Engineer: A tryptophan stands out on a strand in the binding site of our target, a MazF family transcriptional regulator from candidate division MSBL1.

The target is: MPYTRGEVVWGPEPFKSVVRPRPWVVLSNEKHPFHGEEYLAATLTTTKRKEVIEIKEEHWIEGGAPKKSYVAPWVIITLKHGDIQEKIGKLKLDFLEKVVEDLKSYISRKND

The starting binder, a nanobody, is: EVQLVESGGGLVQAGGSLRLSCVASGIIIKNRQHAWYRQPPGNERDWVATIFKEFTEYADSVKGRFTVSRDNAKNTLYLQMNSLEPEDTATYYCWDNLNRIWGQGTLVTVSS

Computed backbone of the complex, before any changes:
């Protein structure tokens, strides 16, 4: 079954020789051309900085994280379905609206 | 019904060692994310260690002294605690991340 928006999964870190998986939140929906096989996802991190978005306890619908975690909305990758190792949980869709708003601000073409 | 039952706590002298167990029922712990937390008397619950597959992570205060592991055949998580200090005195809990389930806890008291 395809992963849905807001699901948080263990997946590979791109462009690294390190085998260690890391958490990613699925942002893409069924309009993705390869939905079910590929997903757009943002990383979760435990590193605090002003640009990250804090995940609070109430933002989890299912599961959670052992440590206080944040979404880094500028760290976006394509995850392949076959590379996802395990579901960690699911975040509320209204929380994801902030993530998407911040992502859009990094790639806006308004002043091009 | 999902249950986690910790055991192995007790009184130990500083410098000593203790191994905690967490027996899971109603879930399979293999390839899932689990964690150990501790709650010192009169304080908040603190993260201690996380395990996912062969990957582990530790709080700075316990690195090099504590080792988390599991026995998939017994559906049991372990926390090996070495070089114990009085500051390690706490009730120790295991945590199943996906179901958001705590165990009942096991008390560790480290005497000077």
């Amino acid at each position: 079954m395809p992963y849905t928006r807001g699901e948080v999964v263990w997946g590979p870190e791109p462009f690294k020789s390190v085998v260690r998986p890391r958490p990613w939140v699925v942002l893409s929906n069924e309009k993705h051309p390869f939905h079910g096989e590929e997903y757009l996802a943002a990383t979760l991190t435990t590193t605090k900085r002003k640009e990250v978005i804090e995940i609070k306890e109430e933002h989890w619908i299912e599961g959670g994280a052992p440590k206080k975690s944040y979404v880094a909305p500028w760290v976006i990758i394509t995850l392949k379905h076959g590379d996802i190792q395990e579901k960690i949980g699911k975040l509320k869709l209204d929380f994801l609206e902030k993530v998407v708003e911040d992502l859009k601000s990094y790639i806006s073409r308004k002043n091009d | 019904e999902v249950q986690l039952v910790e055991s192995g706590g007790g009184l130990v002298q500083a410098g000593g060692s203790l191994r905690l167990s967490c027996v899971a029922s109603g879930i399979i712990i293999k390839n899932r994310q689990h964690a150990w937390y501790r709650q010192p008397p009169g304080n908040e619950r603190d993260w201690v260690a996380t395990i996912f597959k062969e990957f582990t992570e530790y709080a700075d205060s316990v690195k090099g002294r504590f080792t988390v592991s599991r026995d998939n055949a017994k559906n049991t998580l372990y926390l090996q605690m070495n070089s114990l200090e009085p500051e390690d005195t706490a009730t120790y809990y295991c945590w199943d991340n996906l179901n958001r389930i705590w165990g009942q806890g096991t008390l560790v008291t480290v005497s000077s």

How do they meet?

Analyst: Structures and binding changes alike come from computer prediction, with nothing measured in the lab. Numbering is sequential along each chain, without an antibody scheme. That tryptophan, target W10, touches the binder's Q33 in CDR1 and F52 in CDR2. Binder framework residues Y37 and W47 rest against target P66, while CDR3 hydrogen-bonds to the target's backbone around G63 and G64.

Engineer: Does F52I weaken or strengthen the association?

Analyst: It is predicted to strengthen it greatly, and becomes the current lead. Isoleucine keeps the ring's contacts with target W10 and E86 but gives up P21. Binder Q33 loses its hold on target W10 and P66, while binder K53 and N97 gain some packing. These shifts don't readily explain so large a gain.

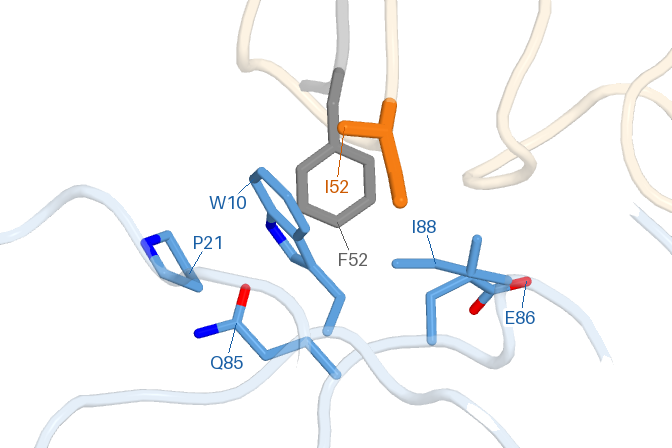
F52I beside target W10, P21 and E86, with the old side chain gray, the new one orange and target residues blue. Throughout, dashed lines are the polar contacts of just the one model drawn; only those that persist from model to model count as bonds in the text.

Engineer: Is binding lower or higher after F55Q+L98K?

Analyst: Much lower, by prediction. In the current lead, F55 in CDR2 covers target V19, R20 and P21, and L98 in CDR3 touches target K87. The mutant can't be placed reliably, so lost ring packing or repulsion between lysines are only possibilities.

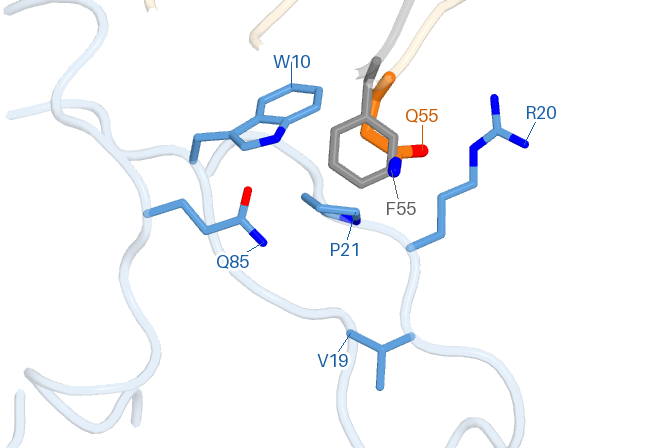
F55Q beside target V19, R20 and P21.

Engineer: Is Q33E+I52F+F55W a stronger binder?

Analyst: No, it is predicted to be far weaker. It adds a charge to CDR1, undoes the favorable isoleucine and enlarges the ring facing target V19, R20 and P21. No dependable bound arrangement emerges, and the three effects can't be separated.

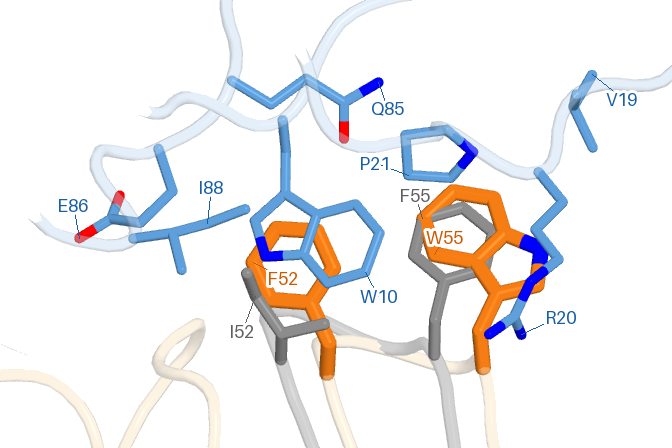
F55W and I52F near target W10, R20, P21 and E86.

Engineer: Does I52L+F55I+L98P help or hurt?

Analyst: It hurts predicted binding badly. Binder L52 keeps isoleucine's partners, but I55 retains only target P21, losing V19 and R20. Binder P98 holds the backbone hydrogen bond to target G63 while leaving K87. Thinner packing may be responsible, despite some new contacts elsewhere.

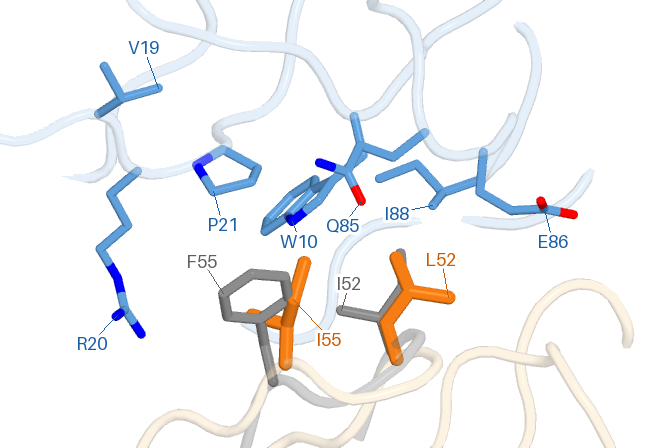
F55I and I52L near target W10, V19, R20 and P21.

Engineer: Would R32A+L98F bind more weakly than the current lead, or more strongly?

Analyst: Probably neither; the predictions are roughly equal, so the lead stays. Binder R32, in CDR1, only grazes target E86, leaving alanine little to lose. Binder F98 extends its packing from target K87 to E62, I88 and G89, with no net benefit for the pair.

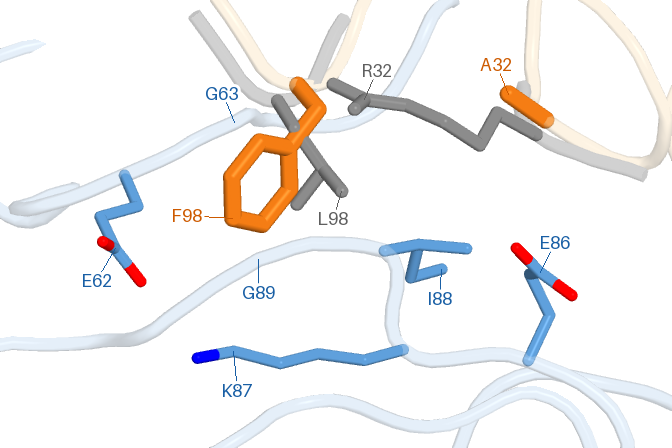
L98F and R32A near target E62, E86, K87 and I88.

Engineer: Is the effect of N31G+F55Y+R100K on affinity positive, negative or null?

Analyst: Null, as computed, and the mutant is set aside. Binder position 31 skims target E86 either way, and binder Y55 trades target V19 for W10. In CDR3, lysine preserves arginine's salt bridge to target E57 and hydrogen bond to the G63 backbone, suggesting either positive side chain can serve.

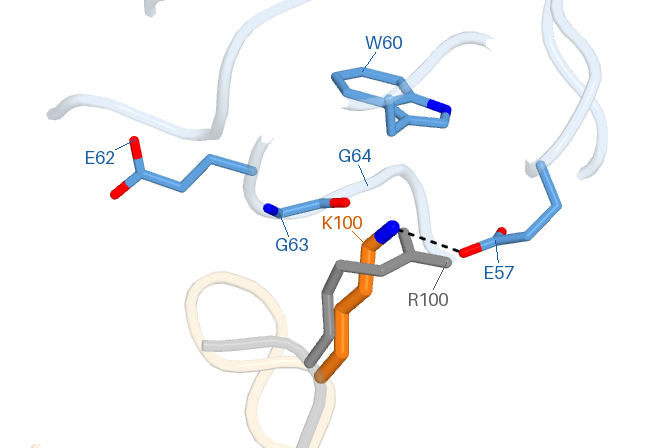
R100K beside target E57 and G63.

Engineer: Does F55Y+L98M weaken or strengthen the association?

Analyst: It strengthens the modelled association, and both changes join the current lead. Binder Y55 again reaches target W10 in place of V19. Flexible M98 keeps leucine's contacts and adds target E62, I88 and G89. Similar contacts appear separately in the two neutral mutants, so the combination may matter, and neither change earns the credit alone.

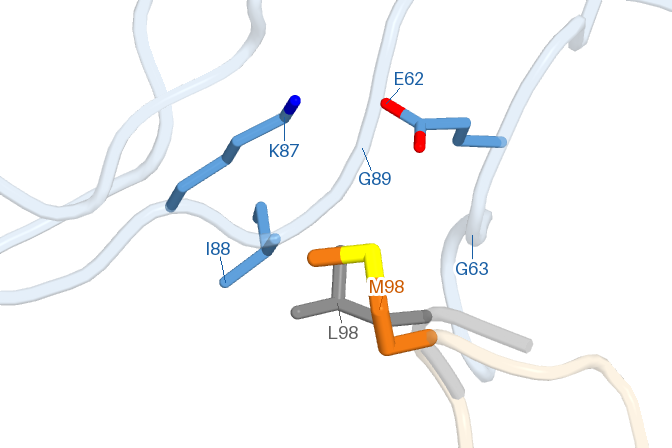
L98M beside target E62, K87, I88 and G89.

Engineer: Is binding lower or higher after Q33M+K53L+E57D?

Analyst: Higher, by prediction, making this the current lead. Binder M33 adds target W10 to glutamine's contacts with P66 and I88, a nonpolar cluster that plausibly suits methionine. In CDR2, L53 still lies against target Q85, and the shorter D57 keeps the salt bridge to target K67. The contribution of each is unresolved.

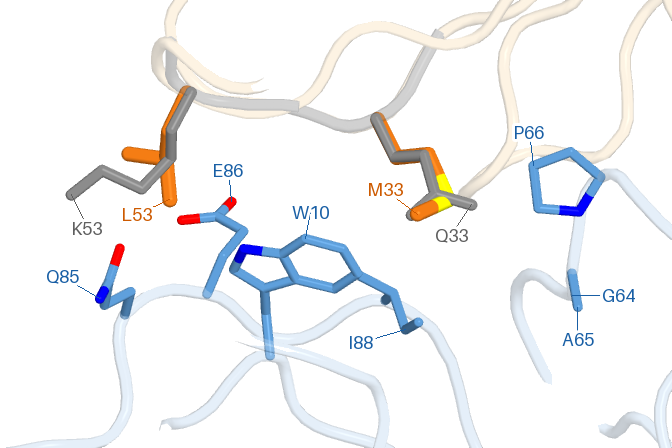
Q33M and K53L near target W10, P66, Q85 and I88.

Engineer: Is T50F+Y55N+R100Y a stronger binder?

Analyst: No, it is expected to be much weaker. Binder F50 reaches target W10 as well as P66, and binder N55 hydrogen-bonds to that tryptophan. But binder positions 55 and 56 release target R20, and binder Y100 replaces the salt bridge to target E57 with a hydrogen bond. CDR3 also loses its bonds to target G63. The losses apparently outweigh the gains.

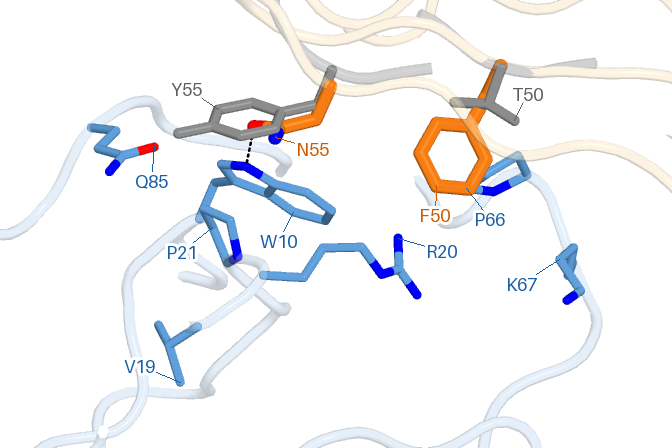
Y55N and T50F near target W10, R20 and P66.

Engineer: Does N31W help or hurt?

Analyst: It hurts severely in the prediction. Like asparagine, tryptophan hardly reaches target E86. Elsewhere, some contacts form, but binder Y55 leaves target R20, binder N97 stops packing against target G64, and binder M98 loses its backbone bond to target G63. The bulky ring may shift how the nanobody sits.

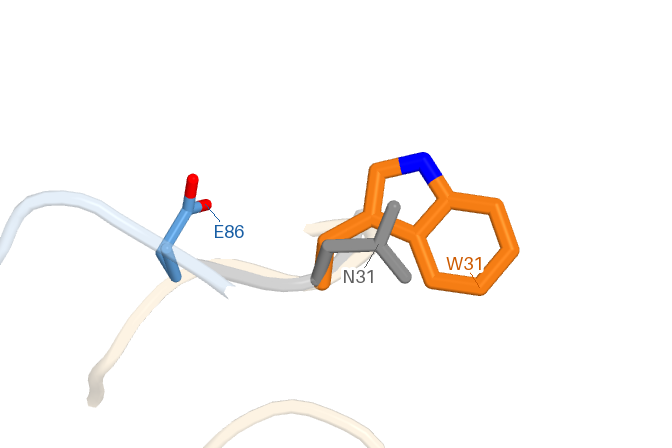
N31W beside target E86.

Engineer: Would I52H+Y55F+N97S bind more weakly than the current lead, or more strongly?

Analyst: Far more weakly, the prediction suggests. Binder H52 adds hydrogen bonds to target W10 and E86, but binder F55 loses touch with that tryptophan. Binder S97 lacks asparagine's hydrogen bonds to the target backbone at G64 and I88. Serine may be too short to bridge them, though that change isn't isolated.

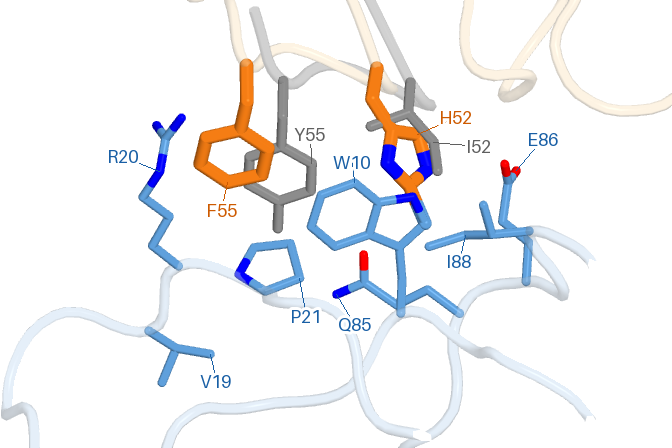
Y55F and I52H near target W10, R20, P21 and E86.

Engineer: Is the effect of R32G+Y55F+T56V on affinity positive, negative or null?

Analyst: Negative, as computed. Binder G32 gains a backbone hydrogen bond to target E86, but target R20 loses both its packing with binder position 55 and its bond to the binder backbone at 56. A looser hold on that target loop could explain the decline.

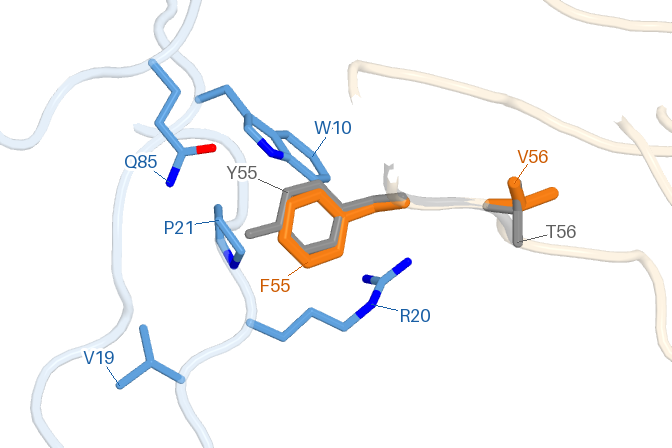
Y55F and T56V near target W10, R20 and P21.

Engineer: Does M33V+A35M+L53H weaken or strengthen the association?

Analyst: It weakens the modelled association sharply. The shorter binder V33 keeps target I88 but loses W10 and P66. Binder M35 moves against target P66 as binder Y37 loses that packing, perhaps through crowding. Binder H53 still meets target Q85, while binder T56 loses its bond to target R20.

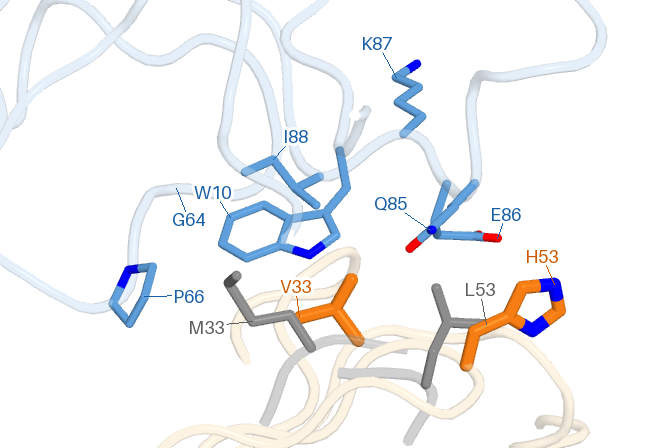
M33V and L53H near target W10, P66, Q85 and I88.

Engineer: Is binding lower or higher after N31R?

Analyst: Neither; predicted binding is essentially the same, so asparagine stays. Arginine turns a glancing contact with target E86 into a salt bridge and hydrogen-bonds to the target's Q85 backbone. The cost of ordering and dehydrating a long, charged side chain may cancel the benefit.

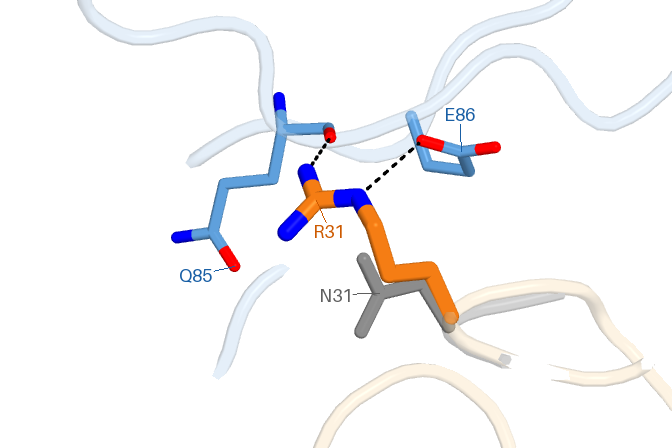
N31R beside target Q85 and E86.

Engineer: Is N31S+R32N+T56S a stronger binder?

Analyst: No, it is predicted to be weaker. Both CDR1 positions remain at the fringe of target E86, and binder S56 keeps the backbone bond to target R20. Binder D57 loses its salt bridge to target K67, an indirect effect that may account for the drop.

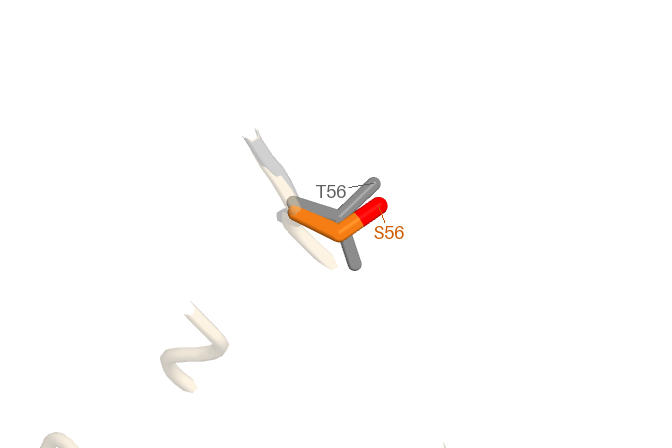
T56S, with no target residue close enough to be drawn.

Engineer: Does M98D help or hurt?

Analyst: Neither, by prediction, and methionine stays. Aspartate gives up packing against target K87, I88 and G89 but keeps the backbone bond to G63. That bond may matter more than the side chain, or new contacts may compensate, including one from binder R32 to the target's K87 backbone.

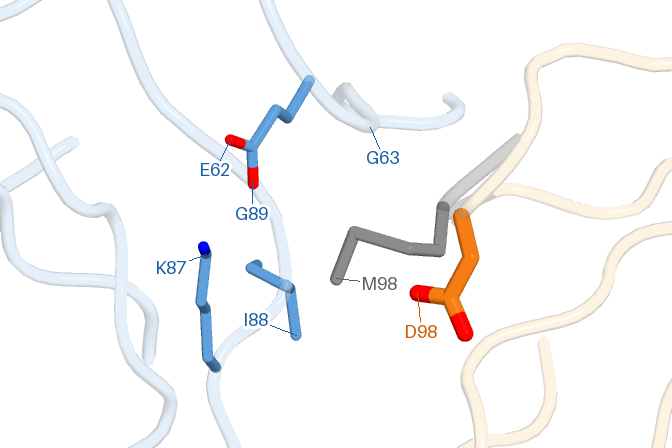
M98D beside target G63, K87, I88 and G89.

Engineer: Would Y55I bind more weakly than the current lead, or more strongly?

Analyst: Much more weakly, as modelled. Tyrosine spans target W10, R20 and P21, whereas isoleucine reaches only P21, and binder T56 loses its backbone bond to target R20. This lone change suggests that a branched aliphatic side chain can't replace the flat ring here.

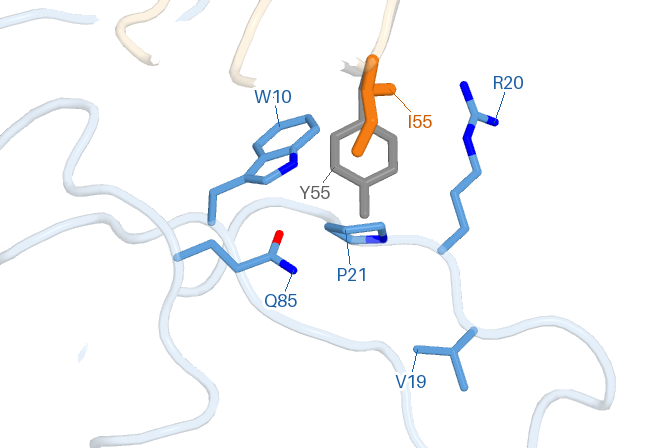
Y55I beside target W10, R20 and P21.

Engineer: Which design comes out best overall?

Analyst: The one carrying Q33M+F52I+K53L+F55Y+E57D+L98M. It is predicted to bind far better than the starting nanobody, with a confidently modelled interface.

Its sequence is: EVQLVESGGGLVQAGGSLRLSCVASGIIIKNRMHAWYRQPPGNERDWVATIILEYTDYADSVKGRFTVSRDNAKNTLYLQMNSLEPEDTATYYCWDNMNRIWGQGTLVTVSS

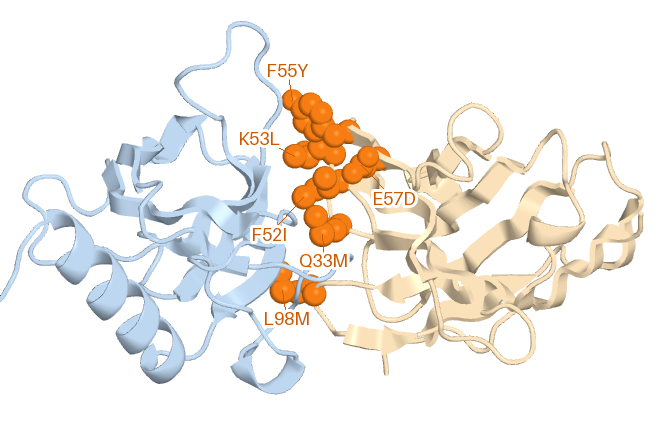
The whole final complex, with the target pale blue, the binder pale orange and side chains that differ from the start as orange spheres.

Engineer: What does this target want from a binder?

Analyst: The predictions favor nonpolar packing around target W10, supplied by binder M33, I52 and Y55. Single changes support isoleucine over phenylalanine at 52 and tyrosine over isoleucine at 55, while the case for a long, flexible side chain at 33 rests on combined changes. Binder Y37, W47 and T50 cover target P66.

They also favor keeping the polar anchors. These are an acid at binder 57 for target K67, a positive side chain at binder 100 for target E57, and asparagine at binder 97 for the target backbone at G64 and I88. The binder's own backbone at 56 and 98 holds target R20 and G63, respectively, and the side chain at binder 98 has some latitude.

They disfavor tryptophan at binder 31 and losing the ring at 55. With less certainty, they also argue against shortening binder 33 or 97, or enlarging 55 to tryptophan. Extra polar bonds to target E86 come with no predicted gain in these mutants, so preserving the central packing and its anchors looks more useful.